The target is a TFIIS-type domain-containing protein from Bacillota, with the sequence: MEVTDFKALQKWAELPKNIQELIVKNVFCPDCGMTTIVRYTLHNDKAGIVLKGKCKKCGHDVARFVEDE

The starting binder is an antibody Fv: VH: QVQLQESGPGLVAPSQSLSITCTVSGFSLTSYRVNWVRQPPGKGLEWLGMIWPDDLTFYNSALKSRLSISKDNSKSQVFLKMNSLHTDDTARYYCARELRLIIKYWGQGTTLTVSS VL: DIVLTQSPASLSASVGETVTITCRASGNIDGLLAWYQQKQGKSPQLLVYYASNLADGVPSRFSGSGSGTQYSLKINSLQPEDFGSYYCQHHNVEDSTFGGGTKLEIK

Backbone model:
């Protein structure tokens, strides 16, 4: 099981909830196009956060990079 | 600080091809999407396409058959290529960096004139 | 493909007036809409993102609102530096489109 990174969780929590919702609904799936990411974990990166999870439509692995300012 | 600068040929003849270079600094092309937008003289903004850090590309559906976007991460350059030019392609061409689905940082643009 | 219909195409107003520009989407865009100001001869500059969030440094006399398919940009107490063109934009992970623009002229 992957564990959500605590630093990534802190960065994510600083975003307003409405912005978090827009981000998770706007993820690219190679099979489905624009999709919602579900069952995701948060991973810290030097330039932002990576959400890694599943496409709501097809269940395949998808990722979403959330850039720092 | 984030900067983008476009450079291109200025004047080209119809039916020829265009190549415009966007040189970026203050960020890595491995982390941010770059978009291309044009503006014909006296007219509105038109989105052309974008390139993702992993080289995935998306294009304006009306122009897709003539457009190609690529990049060289090591040179910090993004390239716009457009084939089969028409006089209607006369415009100012911008590259711009995206932040979280927002096209936030713009270059100053470069003018392309398509004329015989 | 989403089409944005922006109105009015041009607008004249005096300093101190309040103006509103509208942007209508051909389908629901869930607040994923931005507004840009473009002064003559300059690059566009972000004013509002996600329908209602002001970009850094933008005066509070600007405000964005809307949901679904209907969106507005309001400028209270118009200043001389506010003249120029305004564009709405929808941008998602695979596509983007701009409204046709609104030219704001000072009377």

The site combines helical residues I19, L22 and I23, strands bearing F28, M34 and R64 to E67, and loops containing N26, D45 to A47, D68 and E69. Antibody residues are marked heavy or light and numbered sequentially along each chain; unmarked residues belong to the target. All structures and binding effects described here are computed, not measured. Each variant is built on the template, the best design so far.

The first variant, light D95R, reverses a CDR-L3 charge that has no stable contact with the target. The mutation is predicted to be harmless but brings no gain, and is not kept. Arginine finds no partner either, which probably explains the indifference.

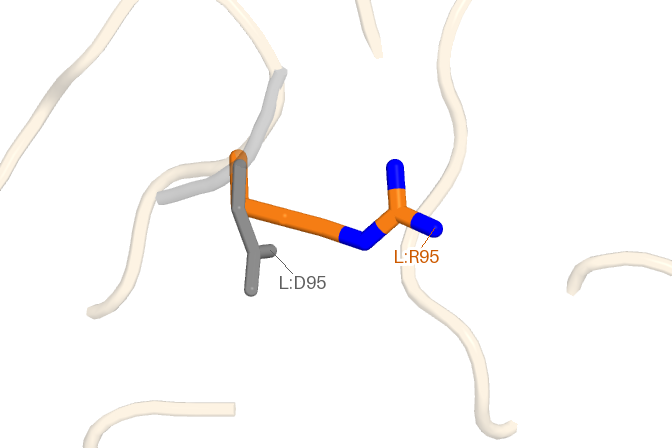
Light D95R, with no target residue close enough to draw; close-ups show old side chains in gray, new ones in orange and target residues in blue. These views use one predicted model apiece and draw its polar contacts as dashes; the text follows the consensus of the predictions, so the two can differ.

Heavy L56Q and light Y50Q replace a leucine resting on F28 and a tyrosine covering I19 and L22. The modelled interaction gets much weaker. No reliable binding pose emerges, so the new contacts are unknown, but polar glutamine plausibly suits one or both hydrophobic patches poorly.

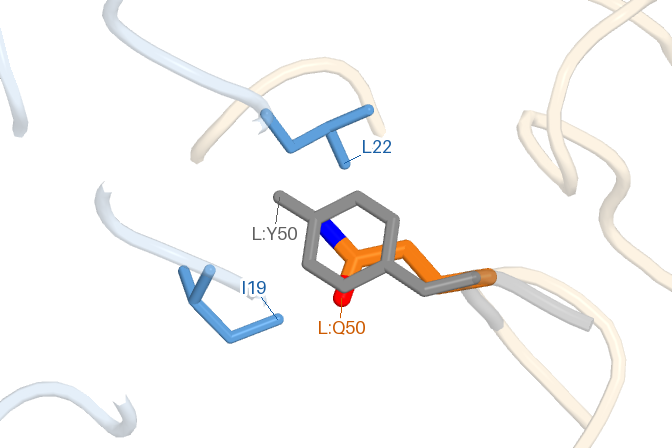
Light Y50Q beside target I19 and L22.

Heavy L99G removes a side chain lying against E67 and E69, while light L32M alters one that grazes N26. The result is a predicted loss. Methionine reaches L22 and N26, but glycine hardly meets E67, and heavy R100 and heavy K104 lose their salt bridges to E69. A more flexible CDR-H3 may hold the acidic tail less well.

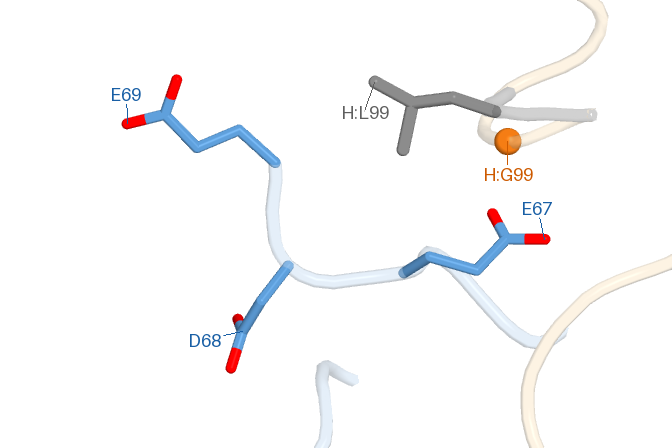
Heavy L99G near target E67, D68 and E69.

Heavy S31Y enlarges a serine that only brushes A47, F65 and E67, and heavy P53R replaces a proline with no lasting contact. The modelled interaction gets stronger, and this variant becomes the template. Tyrosine lies against K46, A47 and F65, and arginine also meets F65. The added buried surface probably helps, though this variant cannot apportion the credit.

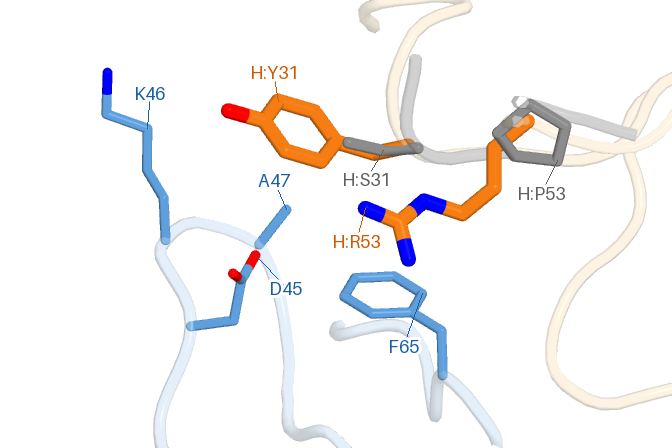
Heavy S31Y and heavy P53R with target D45, K46, A47 and F65.

Light V93L lengthens a side chain nestled among N26, V27 and M34. A large predicted loss follows. Leucine retains N26 and V27 but exchanges M34 for F28, suggesting that this spot needs the compact, branched shape of valine as well as its hydrophobicity.

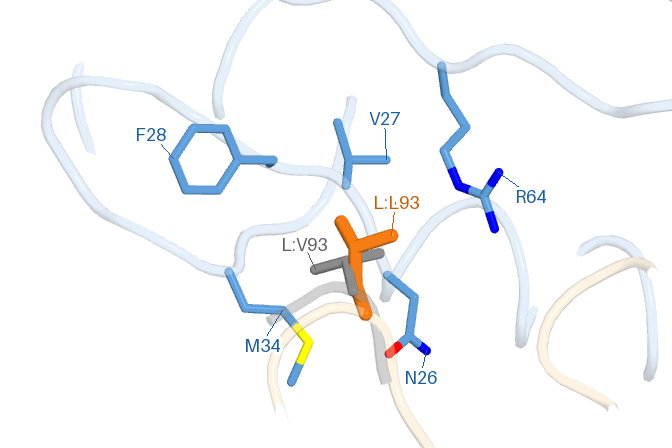
Light V93L among target N26, V27, F28, M34 and R64.

Light E94M replaces the neighbouring glutamate, which touches M34 and hydrogen-bonds to its backbone. The mutation is predicted to be helpful and joins the template. Methionine spreads over F28, G33 and M34, while heavy W52 gains contact with F65. On this largely nonpolar surface, broader packing apparently outweighs the lost hydrogen bond.

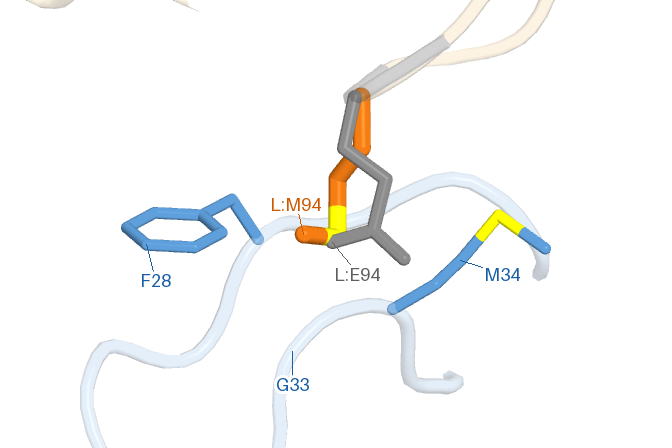
Light E94M with target F28, G33 and M34.

Heavy V34I enlarges a CDR-H1 residue that does not engage the target. The modelled interaction is essentially unchanged, and the template keeps valine. Isoleucine also makes no steady contact, so its extra carbon presumably adds nothing to the interface.

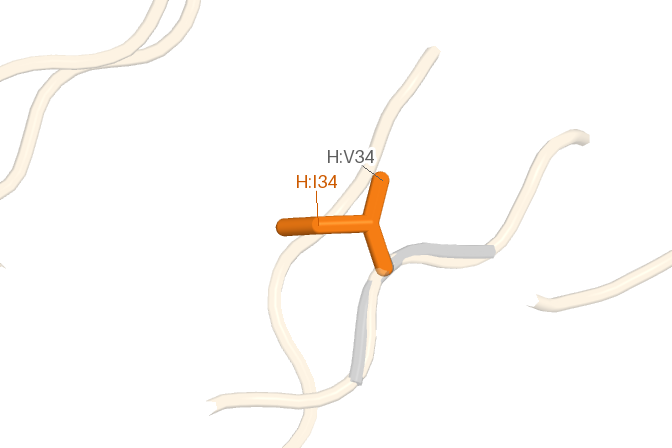
Heavy V34I, with no target residue near enough to show.

Heavy Y31K replaces the tyrosine on K46, A47 and F65, and heavy L101Y replaces a leucine on N26. Together they are predicted to be harmful. Lysine forms a salt bridge with D68, and the new tyrosine hydrogen-bonds to R64 and the N26 backbone. However, heavy position 31 leaves K46 and F65, heavy W52 leaves F65, and heavy Y32 releases E67 and D68. The new polar bonds may not repay the displaced contacts.

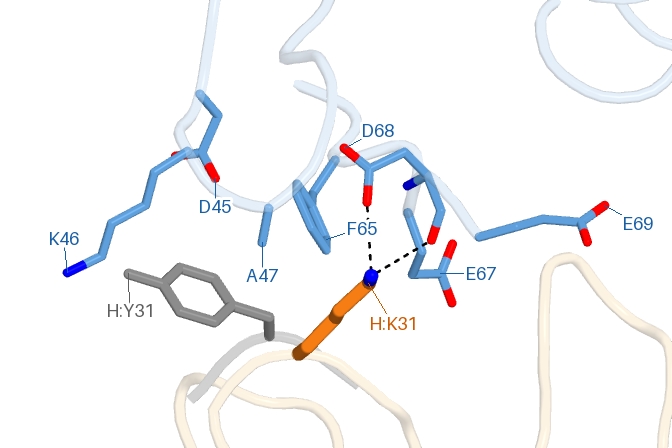
Heavy Y31K with target K46, A47, F65, E67 and D68.

Heavy F58Y adds a hydroxyl to a ring touching F28, while heavy L101R puts a charge in place of the leucine on N26. The predicted loss is large. The tyrosine disengages from F28, and heavy Y31 and heavy R53 leave F65. The new arginine bonds to the N26 backbone but sits against R64, so charge repulsion and lost packing are both plausible causes.

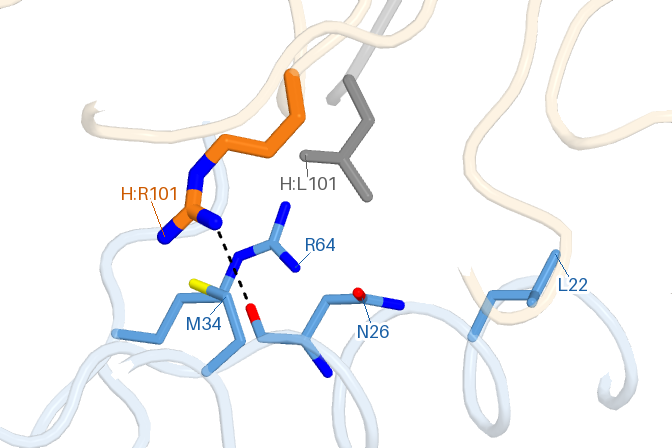
Heavy L101R near target L22, N26, M34 and R64.

Heavy R53S shortens an arginine that in this template pairs with D45 and touches F65; light N92S shortens an asparagine lying on M34. The modelled interaction becomes far weaker. The heavy-chain serine has no stable partner, and the light-chain serine only skims N26 and M34. Either truncation could leave too little side chain to reach the target.

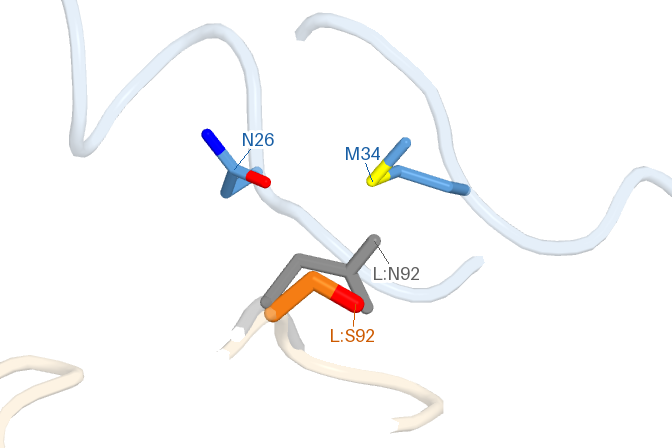
Light N92S beside target N26 and M34.

Heavy R33T changes an arginine that by now has no steady contact, and heavy L101T changes the leucine on N26. The pair gives a predicted gain and is carried forward. Heavy T101 hydrogen-bonds to N26, heavy T33 remains unengaged, and heavy W52 shifts from R64 and F65 to F28. A small hydroxyl side chain plausibly suits the polar N26, although removing the arginine may also contribute.

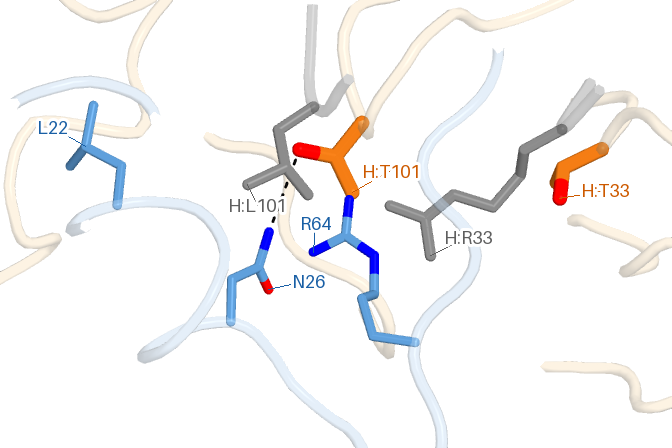
Heavy L101T and heavy R33T with target L22, N26 and R64.

Heavy L56E charges the leucine position beside F28, and light N53T alters a residue at the fringe of I19. The predicted effect is neutral, so the template stands. Neither new residue holds a contact, which suggests that the original ones are dispensable and points tentatively to light Y50Q in the earlier glutamine pair.

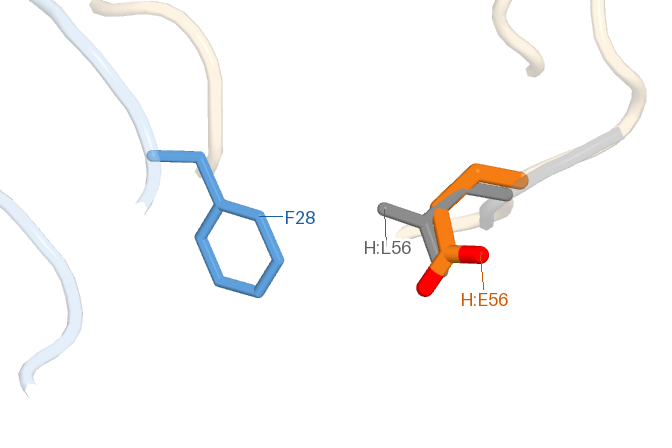
Heavy L56E beside target F28.

Heavy Y32A removes a ring that touches A47 and E67 and hydrogen-bonds to the D68 backbone. The mutation is predicted to be harmless, though it is not adopted. Alanine makes no lasting contact, and heavy L99 loses E69; the contacts do not explain this tolerance.

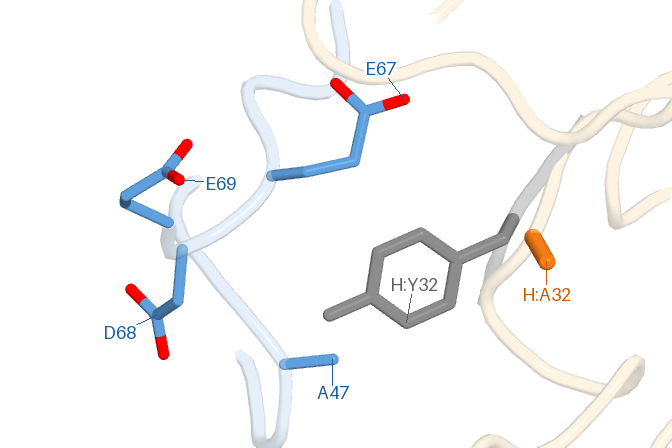
Heavy Y32A with target A47, E67, D68 and E69.

Heavy Y32H changes the same tyrosine, together with light Y50I at the ring over I19 and L22. The modelled interaction gets weaker. Histidine keeps only E67, isoleucine still meets both helical residues, and heavy T101 loses its bond to N26. Since heavy position 32 tolerates alanine, losing the light-chain ring is the likelier cause.

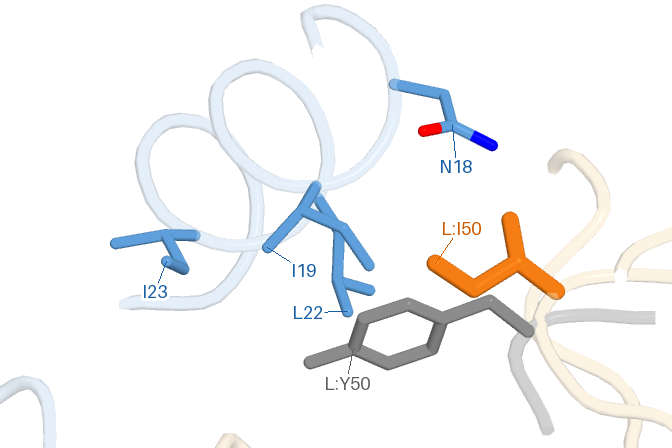
Light Y50I against target N18, I19, L22 and I23.

Heavy K104N replaces the lysine paired with E69, and light L32S replaces a leucine now resting on L22 and N26. This variant is predicted to be harmful. Asparagine has no steady partner, serine scarcely reaches L22, and the bond from heavy T101 to N26 disappears. Lost charge pairing, lost packing or both may be responsible.

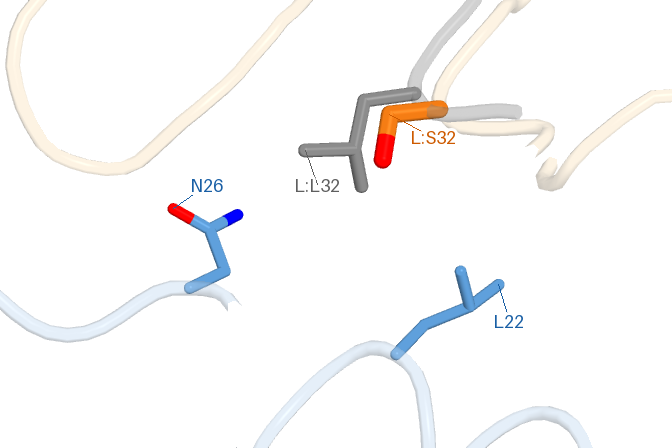
Light L32S near target L22 and N26.

Heavy R53P restores the original proline in place of the arginine contacting D45 and F65. There is no clear predicted gain or loss, and arginine stays. Proline contributes no stable contact, but heavy Y31 returns to F65, perhaps compensating. By inference, heavy S31Y and light N92S mattered more than their partners at this position in the earlier pairs, although the templates differed.

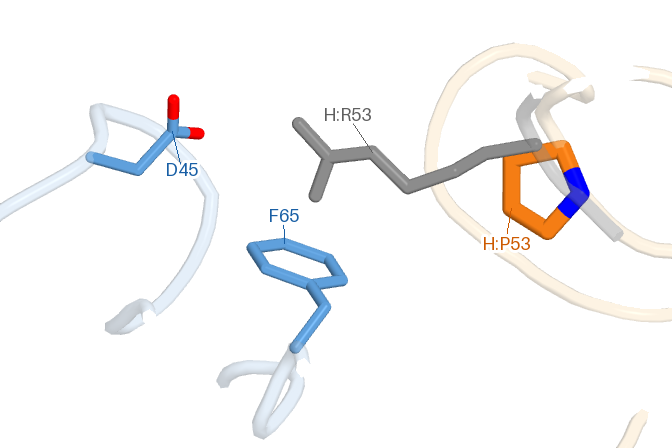
Heavy R53P with target D45 and F65.

The best design carries heavy S31Y, heavy R33T, heavy P53R, heavy L101T and light E94M, with a confidently modelled interface and a large predicted gain over the start. Its sequence is: VH: QVQLQESGPGLVAPSQSLSITCTVSGFSLTYYTVNWVRQPPGKGLEWLGMIWRDDLTFYNSALKSRLSISKDNSKSQVFLKMNSLHTDDTARYYCARELRTIIKYWGQGTTLTVSS VL: DIVLTQSPASLSASVGETVTITCRASGNIDGLLAWYQQKQGKSPQLLVYYASNLADGVPSRFSGSGSGTQYSLKINSLQPEDFGSYYCQHHNVMDSTFGGGTKLEIK

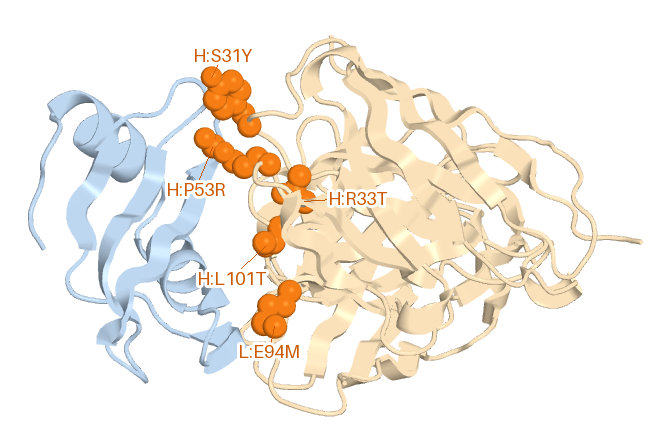
The final complex, with the target in pale blue, the binder in pale orange and side chains that differ from the start as orange spheres.

Against this target, the predictions favor well-fitted nonpolar packing around F28 and M34, with valine at light 93 and methionine at light 94, the preferences that single mutations establish. Aromatic heavy W52 and heavy F58 also cover F28. Paired mutations suggest, less directly, tyrosine at heavy 31 for K46 and A47, tyrosine at light 50 and leucine at light 32 for the helix, asparagine at light 92 for M34, and a small hydrogen-bonding residue at heavy 101 for N26. The acidic tail appears best served by leucine at heavy 99 and lysine at heavy 104, alongside the backbone bond from heavy R100 to E67. Heavy positions 32, 53 and 56 tolerate substitution despite touching the target. The predictions argue against leucine at light 93 and, more tentatively, against bulky or positive residues near R64, glycine at heavy 99, and polar replacements for the side chains covering I19 and L22.